# Editing an antibody against a bacterial AMMECR1 domain-containing protein

The target, a bacterial AMMECR1 domain-containing protein: MLAPAEPFPVSSEEDALARLRPGVDGLILSYGRRRATFLPQVWESLADPRQFLAQLKLKAGLAADFWHPELTLARYGARKWKETSTTR

The starting antibody Fv, numbered sequentially along each chain: VH: QVQLQQPGAELVKPGTSMKLSCKASGYTFTEHNMHWVKQRPGQGLEWIGMINPEFGVTKYNENFKSKATLTVDKSSSTAYMQFSSLTSEDSAVYYCVRDELEDGNLVFYFAYWGQGTTLTVSS VL: DIVLTQSPASLAVSLGQRATISCRASESVYSFGTDGLHWYQQKPGQPPKLLIFRASTRQSGIPVRFSGSGSRTDFTLTINPVEADDVATYYCHQTFQNPSTFGSGTKLEIK

Structure prediction before any mutation:
Amino acid sequence: MLAPAEPFPVSSEEDALARLRPGVDGLILSYGRRRATFLPQVWESLADPRQFLAQLKLKAGLAADFWHPELTLARYGARKWKETSTTR
Amino acid sequence: QVQLQQPGAELVKPGTSMKLSCKASGYTFTEHNMHWVKQRPGQGLEWIGMINPEFGVTKYNENFKSKATLTVDKSSSTAYMQFSSLTSEDSAVYYCVRDELEDGNLVFYFAYWGQGTTLTVSS
Amino acid sequence: DIVLTQSPASLAVSLGQRATISCRASESVYSFGTDGLHWYQQKPGQPPKLLIFRASTRQSGIPVRFSGSGSRTDFTLTINPVEADDVATYYCHQTFQNPSTFGSGTKLEIK
């Protein structure tokens, strides 16, 4: 079961792309009432962070190259139980 | 009808911390971002930052990152701005603002404003 | 940061005449088919009130004598005809880029 989503505050699209973790992060995009979610397994099909984010925007009904400072991201927690956590 | 309720005034001493509240009603609290705006007497308006209430995602004006912390309480539909270590420079009116994005549009604007809290930091 | 320069800083207009307020952005606020530029009216002791959003769209309940025009970097708020109720300070505001920023304001008075 996935961990609850946590805030992922980013200063720009380039900041988001630099900090996303392929194969690890699930991502929730919000822009007004537009919402879209990718689970971590989507990285298997969209390994490039730029393409991952572009497709998530398309799923939310936004242009693939859209960005706005009020666009917010949240991500599902890290794989803590795989490496360090003994609680689930 | 959208309403944002703020206390009218707060008087505090320098060096203390303070949490301003903004109680929202008339809409689904988690569906819109909440912004905070500062206005000193006789001066213009400054954007402090915003919070997405659903996930607690914040974005700040760099000038306010060390001064203000934005939070929400979803169960009471209330947004908060907490100050660290107040000074006389923090004396101002503080507005909470709900943004608006019409369906089919890609630009937010500030349609709904609280009445503002006048914060006085007395020396 | 995008600087919004308003002119004039103050304006005195006779009742029934036309008032024109300029807002110039230090960089374009146009993207994806629209401008992120908005206009507010503020009377003493009150919060700002939205007049115009996306450069030229009038907010519901705002009289037709308020209009906005312009694109990219140069924007104009026009009040025609000016009425006594229009005594206020007017601000432009951009939401294209963080931090969002406001113009320094234009105070309108009746002469």

Every structure and every conclusion about binding here is computed, not measured.

## Heavy-chain E31D and N52D

In the starting design, our initial parent sequence, heavy-chain E31 grazes target G32, R33 and R35, while heavy-chain N52 hydrogen-bonds to target T72. What does making both aspartate do to the interaction?

Prediction: It loosens the interaction.

The mutant cannot be placed reliably on the target, so contacts cannot tell us which edit matters. The parent sequence stays.

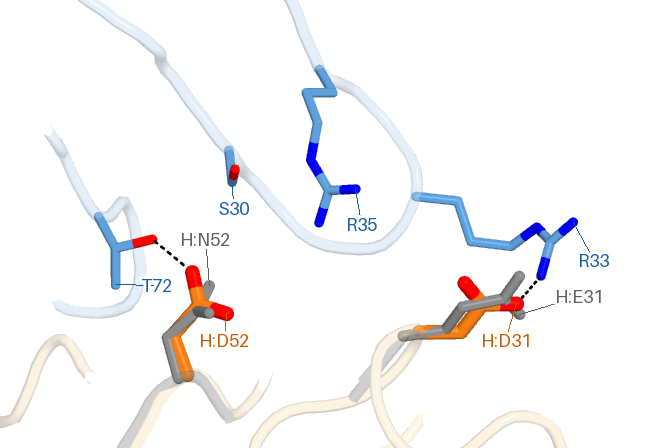
Heavy-chain N52D and E31D with target S30, R33, R35 and T72, showing old side chains in gray, new ones in orange and target residues in blue. The close-ups each come from a single predicted structure, whose polar contacts are dashed; some don't hold up in repeat predictions, and the text doesn't count them.

## Heavy-chain G56A with light-chain T95S and Q97M

Heavy-chain G56 brushes target P7. Light-chain T95 makes a backbone hydrogen bond to target H68, and light-chain Q97 skims target P69. What effect on binding would you expect from these edits?

Prediction: They are expected to diminish binding greatly.

No dependable pose emerges, and the edits are dropped. Glycine permits backbone angles that other residues resist, so G56A may strain its loop.

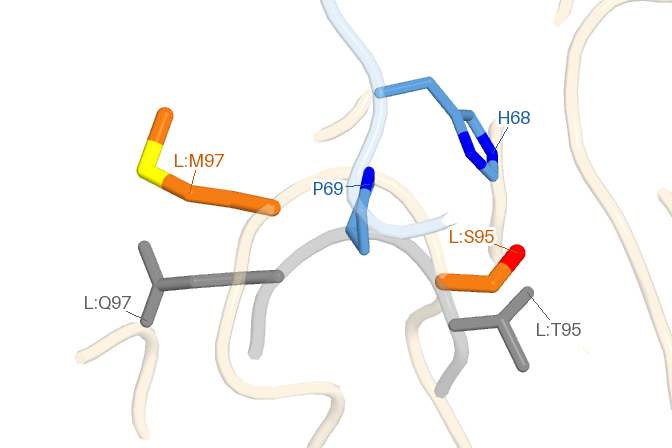
Light-chain T95S and Q97M with target H68 and P69.

## Heavy-chain E54W and G56T with light-chain Q97L

Heavy-chain E54 forms a salt bridge with target R35. Heavy-chain G56 and light-chain Q97 lie lightly against target P7 and P69, respectively. Does the mutant hold on as well as before?

Prediction: No, it holds on far less well.

Its position is uncertain. Tryptophan cannot form the salt bridge and the glycine is again replaced, either of which could contribute. Nothing is kept.

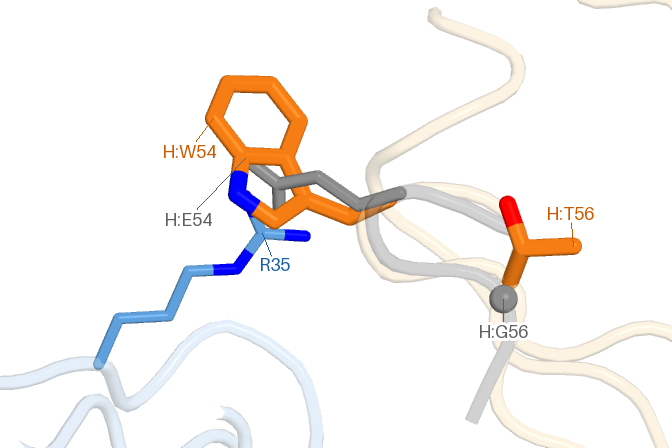
Heavy-chain E54W and G56T with target R35.

## Heavy-chain T30Q with light-chain F32Y

Heavy-chain T30 just reaches target R35, and light-chain F32 rests against target F66. In which direction, if any, do these edits move binding?

Prediction: There is no clear change in either direction.

Heavy-chain Q30 finds no lasting contact. Light-chain Y32 preserves the aromatic packing and hydrogen-bonds to the backbone of target D65. An exposed hydrogen bond competes with water, which may be why it adds little. The parent sequence stands.

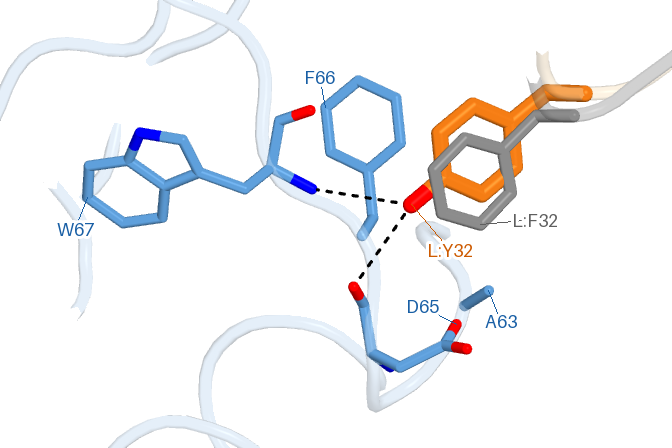
Light-chain F32Y with target A63, D65, F66 and W67.

## Heavy-chain G56E and V107A with light-chain T95S

Heavy-chain G56 and V107 graze target P7 and Y31, respectively, and light-chain T95 bonds through its backbone to target H68. What do these edits do to the interaction?

Prediction: They loosen it severely.

No reliable pose is found, and the mutant is discarded. G56 replacements and T95S keep appearing in poor mutants, though never alone.

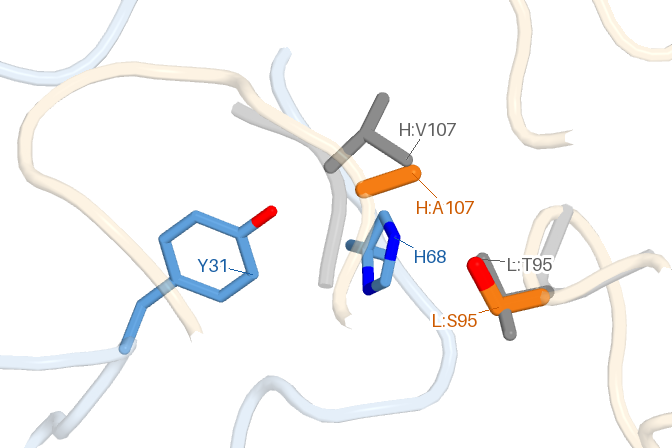
Light-chain T95S and heavy-chain V107A with target Y31 and H68.

## Heavy-chain N52D, D99T and F108M

Heavy-chain N52 hydrogen-bonds to target T72. Heavy-chain D99 sits near target E70, another negative charge, and heavy-chain F108 lies against target Y31, G32 and E70. What is the expected effect on binding?

Prediction: Binding is expected to be greatly enhanced.

Heavy-chain D52 keeps the T72 bond, and heavy-chain M108 packs against target Y31 and E70. Heavy-chain T99 now hydrogen-bonds to E70, as does the unedited heavy-chain N33, although heavy-chain N105 loses its bond to target R34. Replacing repulsion with a hydrogen bond is the likeliest explanation, but the edits are not separated. This mutant becomes the parent sequence.

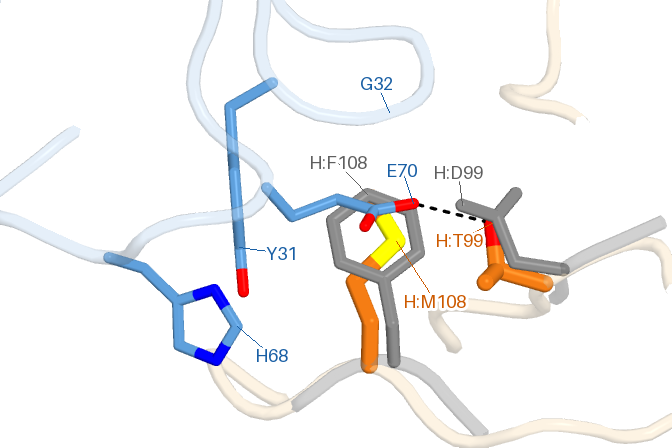
Heavy-chain F108M and D99T with target Y31, G32, H68 and E70.

## Heavy-chain H32Y, L106G and M108L

Heavy-chain H32 skims target R33. Heavy-chain L106 makes a backbone bond to target Y31 and leans on target F66, while heavy-chain M108 covers Y31 and E70. Does this mutant hold on as well as its parent?

Prediction: No, it holds on less well.

Heavy-chain Y32 hydrogen-bonds to R33, and L108 matches methionine's contacts. G106 keeps the backbone bond but has no side chain to cover F66, a plausible source of the loss. The edits are set aside.

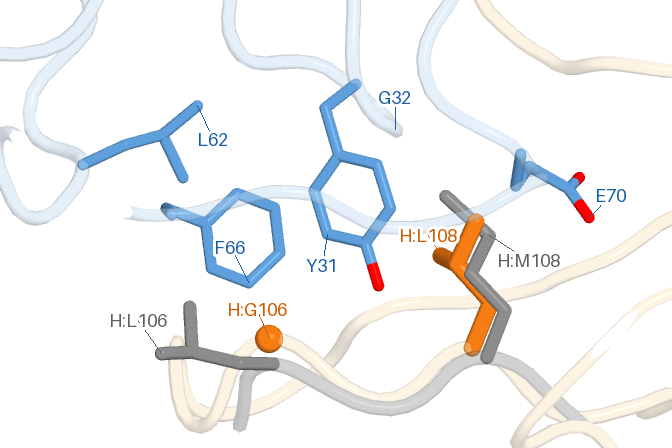
Heavy-chain M108L and L106G with target Y31, G32, L62, F66 and E70.

## Heavy-chain D52S, N105M and L106F

Heavy-chain D52 hydrogen-bonds to target T72, heavy-chain N105 brushes target R34, and heavy-chain L106 engages target Y31 and F66. Which way does binding move?

Prediction: Downward; binding deteriorates.

Heavy-chain F106 extends its packing to target L62, and M105 stays peripheral. S52 still touches T72 but loses the hydrogen bond, which may outweigh the added packing. The parent sequence is unchanged.

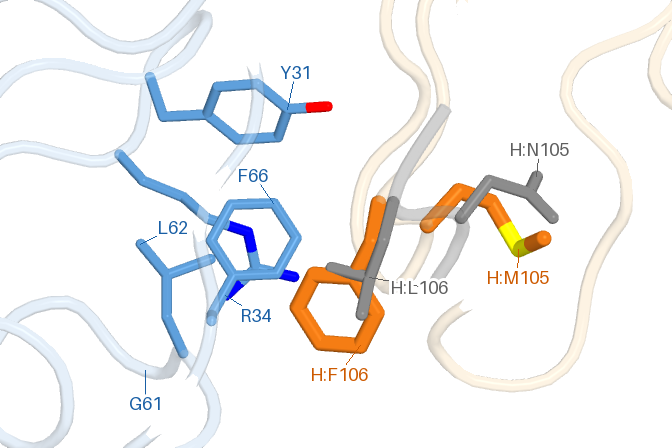
Heavy-chain L106F and N105M with target Y31, R34, L62 and F66.

## Heavy-chain E31D, D52H and V57D

Heavy-chain E31 now forms a salt bridge with target R33. Heavy-chain D52 bonds to target T72, and heavy-chain V57 nestles against target P7, P9 and T72. What happens to the interaction?

Prediction: It loosens sharply.

The mutant has no trustworthy pose and is dropped. A charged aspartate would be costly to bury against prolines, and histidine may fit poorly beside T72.

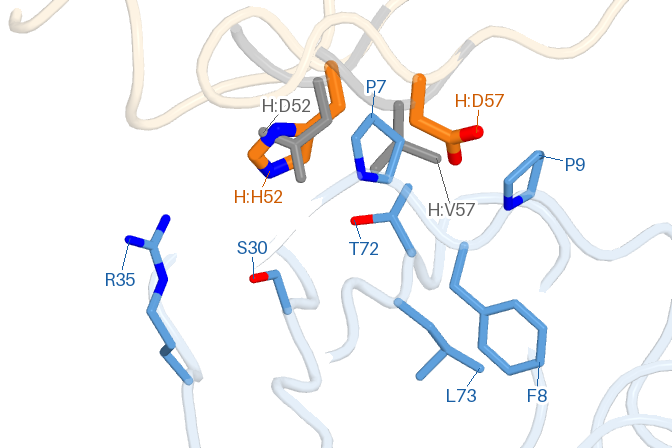
Heavy-chain V57D and D52H with target P7, P9, R35 and T72.

## Heavy-chain N33I with light-chain F32W

Heavy-chain N33 hydrogen-bonds to both the backbone and side chain of target E70. Light-chain F32 packs against target D65 and F66. What effect do you expect on binding?

Prediction: The edits are expected to diminish binding.

Light-chain W32 keeps the same partners. Heavy-chain I33 cannot offer side-chain hydrogen bonds, and heavy-chain T99 also lets go of E70. Disrupting this polar network probably explains the loss. Neither edit is kept.

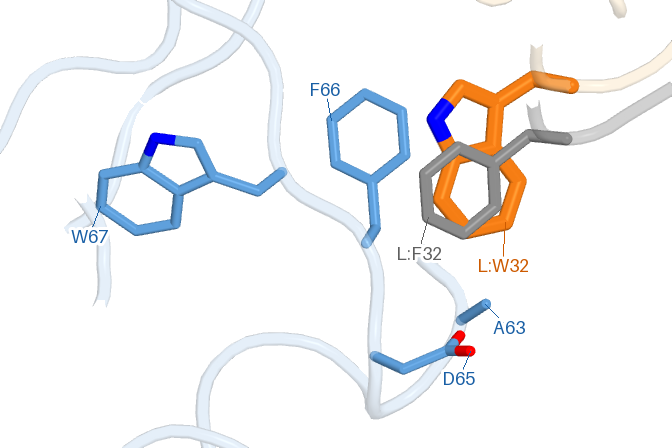
Light-chain F32W with target A63, D65, F66 and W67.

## Heavy-chain V57R and L106W with light-chain T95V

Heavy-chain V57 sits against target P7, P9 and T72, and heavy-chain L106 against target Y31 and F66. Light-chain T95 makes its backbone bond to target H68. Does the mutant grip as well as before?

Prediction: No, it grips much less well.

No convincing pose appears. Arginine and tryptophan might crowd sites held by smaller hydrophobic residues, but that is conjecture. The parent sequence stays.

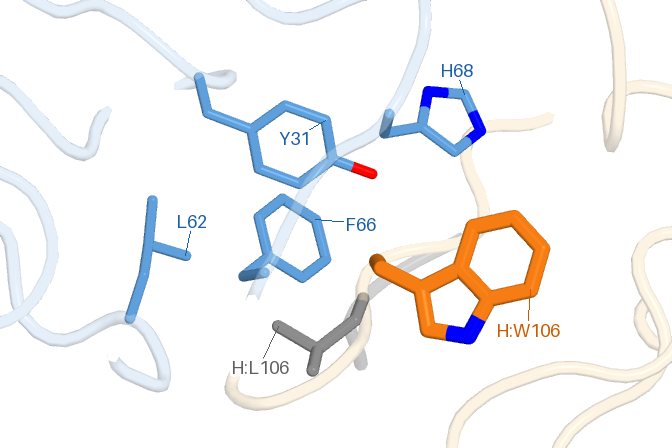
Heavy-chain L106W, laid onto the parent's pose, with target Y31, L62, F66 and H68.

## Heavy-chain L101Y with light-chain F96E

Heavy-chain L101 packs against target Y31, while light-chain F96 only grazes target P69. In which direction does binding change, if at all?

Prediction: Upward; binding improves.

Heavy-chain Y101 lies against target G32 and hydrogen-bonds to the backbone of target R33, whose salt bridge passes from heavy-chain E31 to E100. Light-chain E96 remains marginal. Tyrosine's combination of ring and hydroxyl may suit this loop, although E96 could also contribute. Both edits enter the parent sequence.

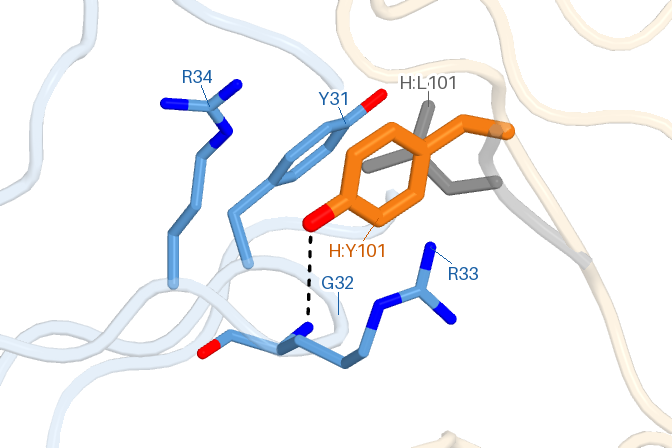
Heavy-chain L101Y with target Y31, G32, R33 and R34.

## Heavy-chain E31Y, V57I and Y101R

Heavy-chain E31 skims target G32 and R33, the residues that heavy-chain Y101 engages. Heavy-chain V57 touches target P7, P9 and T72. What do these edits do to the interaction?

Prediction: They loosen it greatly.

Heavy-chain Y31 stays peripheral, and I57 additionally reaches target A74. Heavy-chain R101 lands beside target R34, and the salt bridge from heavy-chain E100 to target R33 disappears. Repulsion between arginines is a likely cause. The mutant is discarded.

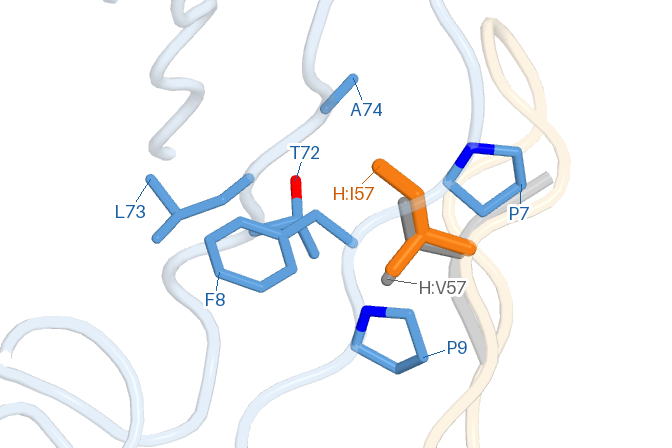
Heavy-chain V57I with target P7, P9, T72 and A74.

## Heavy-chain H32Y, F55W and V107A

Heavy-chain H32 and V107 brush target R33 and Y31, respectively. Heavy-chain F55 covers target A5, I28, R35 and A74. What is the expected effect on binding?

Prediction: The edits are expected to enhance binding.

Heavy-chain W55 covers A5, I28 and A74, while Y32 and A107 hardly meet the target. Heavy-chain Y101 trades its bond to R33 for one to target E70, and the heavy-chain E100 salt bridge is lost. The broader ring on a hydrophobic patch may help, as may the shifted Y101. All these edits join the parent sequence.

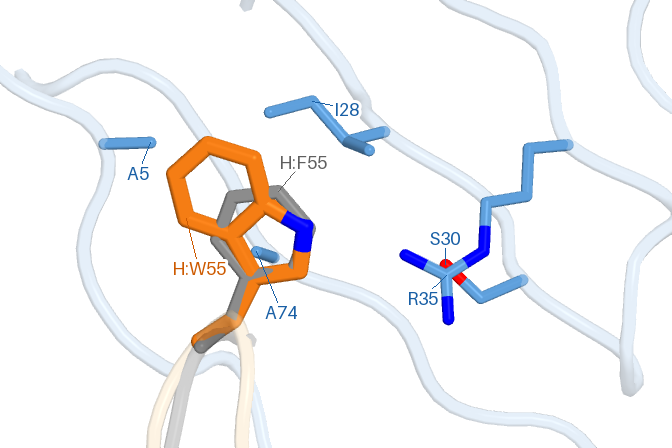
Heavy-chain F55W with target A5, I28, R35 and A74.

## Heavy-chain E31T, Y101R and D103Q

Heavy-chain E31 grazes target G32 and R35. Heavy-chain Y101 packs against target Y31 and G32 and bonds to E70. Heavy-chain D103 makes a salt bridge with target R33 and a backbone bond to R34. Does the mutant hold on as well?

Prediction: No, it holds on less well.

Heavy-chain T31 gains a backbone bond to R35, but Q103 loses steady contact and R101 sits beside target R33. Heavy-chain L106 also slips off target R34, L62 and F66. Adding positive charge and removing negative charge probably suits this arginine-rich loop poorly. Nothing carries forward.

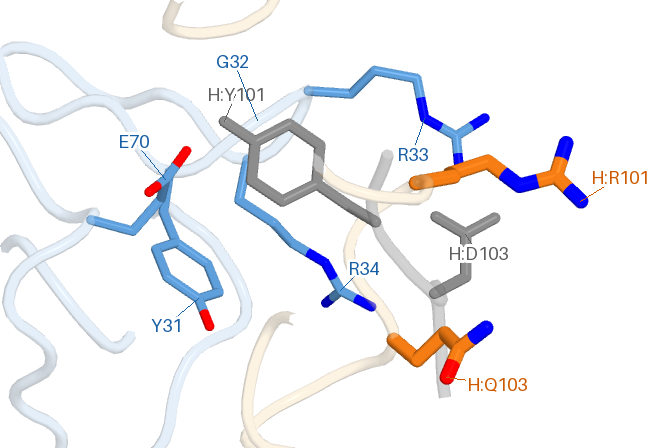
Heavy-chain Y101R and D103Q with target Y31, R33, R34 and E70.

## Heavy-chain M108F with light-chain N98Y

Heavy-chain M108 packs against target H68 and E70, and light-chain N98 against target P69. Which way does binding go?

Prediction: Steeply downward.

Both new rings keep those contacts, and light-chain Y98 adds a hydrogen bond to E70. However, heavy-chain D103 and L106 lose contacts with target R34, and L106 leaves target L62. The added bulk may displace their loop, though the contacts hardly explain so large a drop. The parent sequence stands.

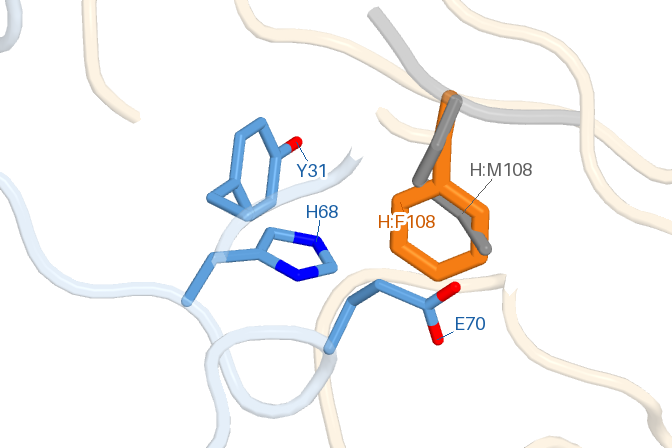
Heavy-chain M108F with target Y31, H68 and E70.

## Heavy-chain K59F with light-chain F32W and T95V

Heavy-chain K59 hydrogen-bonds to the backbone of target P69 and L71. Light-chain F32 rests on target D65 and F66, and light-chain T95 bonds to target H68. What becomes of the interaction?

Prediction: It loosens drastically.

The mutant cannot be positioned with confidence and is dropped. Phenylalanine cannot replace lysine's hydrogen bonds, though the light-chain edits may share responsibility.

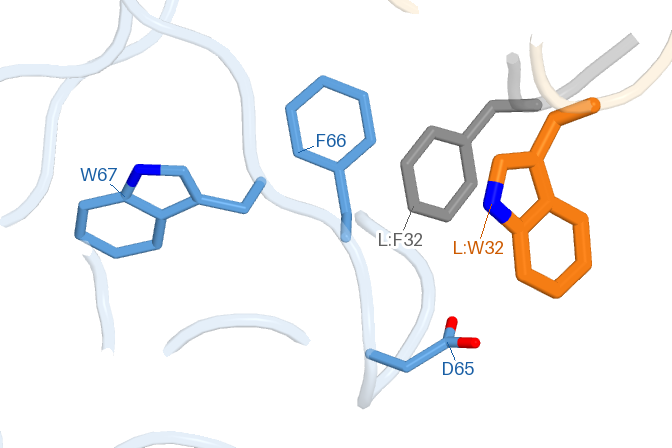
Light-chain F32W, laid onto the parent's pose, with target D65, F66 and W67.

## Heavy-chain D52N and Y101N with light-chain T95Y

Heavy-chain D52 bonds to target T72, heavy-chain Y101 engages target Y31, G32 and E70, and light-chain T95 makes a backbone bond to target H68. What effect is expected on binding?

Prediction: No appreciable effect is expected.

Heavy-chain N52 keeps the T72 bond, while N101 loses steady contact. Light-chain Y95 retains the backbone bond, packs along target H68, P69 and E70, and hydrogen-bonds to E70. One tyrosine may be compensating for the other. The parent sequence is retained.

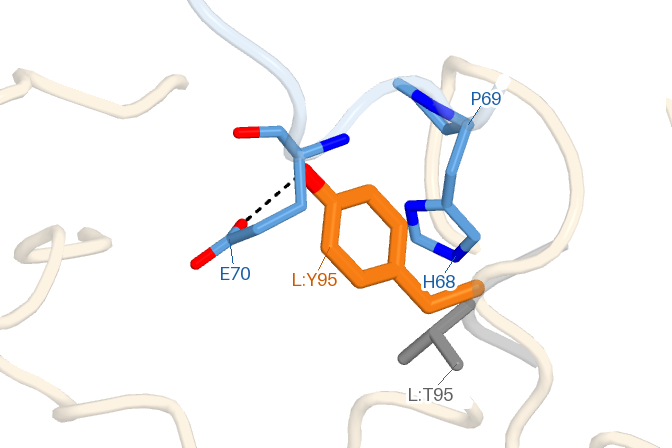
Light-chain T95Y with target H68, P69 and E70.

## The resulting design

The best design carries heavy-chain H32Y, N52D, F55W, D99T, L101Y, V107A and F108M, with light-chain F96E. It has a confidently modelled interface and is predicted to bind far better than the starting antibody.

Its sequence: VH: QVQLQQPGAELVKPGTSMKLSCKASGYTFTEYNMHWVKQRPGQGLEWIGMIDPEWGVTKYNENFKSKATLTVDKSSSTAYMQFSSLTSEDSAVYYCVRTEYEDGNLAMYFAYWGQGTTLTVSS VL: DIVLTQSPASLAVSLGQRATISCRASESVYSFGTDGLHWYQQKPGQPPKLLIFRASTRQSGIPVRFSGSGSRTDFTLTINPVEADDVATYYCHQTEQNPSTFGSGTKLEIK

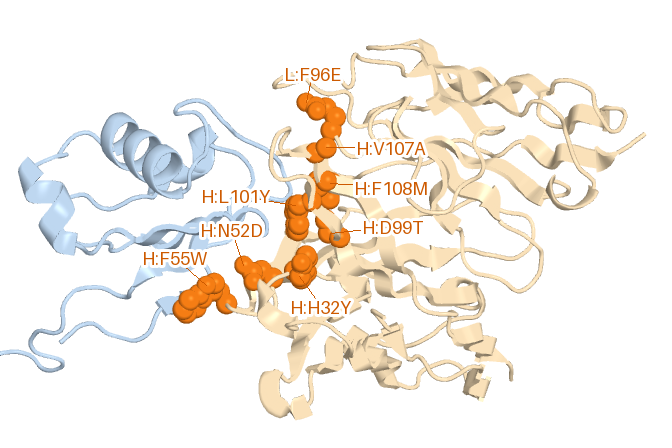
The whole final complex, with the target in pale blue, the binder in pale orange and side chains that differ from the start as orange spheres.

## What this target wants

The predictions favor surrounding target E70 with hydrogen-bond donors, here heavy-chain N33, H35, T99 and Y101. Nearby, they favor aspartate or asparagine at heavy-chain 52 for target T72, and lysine at heavy-chain 59 for the backbone of target P69 and L71.

They also favor hydrophobic cover: heavy-chain W55 on target A5, I28 and A74, heavy-chain V57 on target P7 and P9, and heavy-chain L106 and light-chain F32 on target F66. Flexible heavy-chain M108 lies against target H68 and E70, while acidic heavy-chain D103 complements target R33.

The predictions disfavor an acid at heavy-chain 99, arginine at heavy-chain 101, charge at heavy-chain 57 and replacement of heavy-chain G56. Serine or valine at light-chain 95 also appears only in poor mutants. Because the edits come in groups, each preference is an inference, and an added contact alone does not ensure better predicted binding.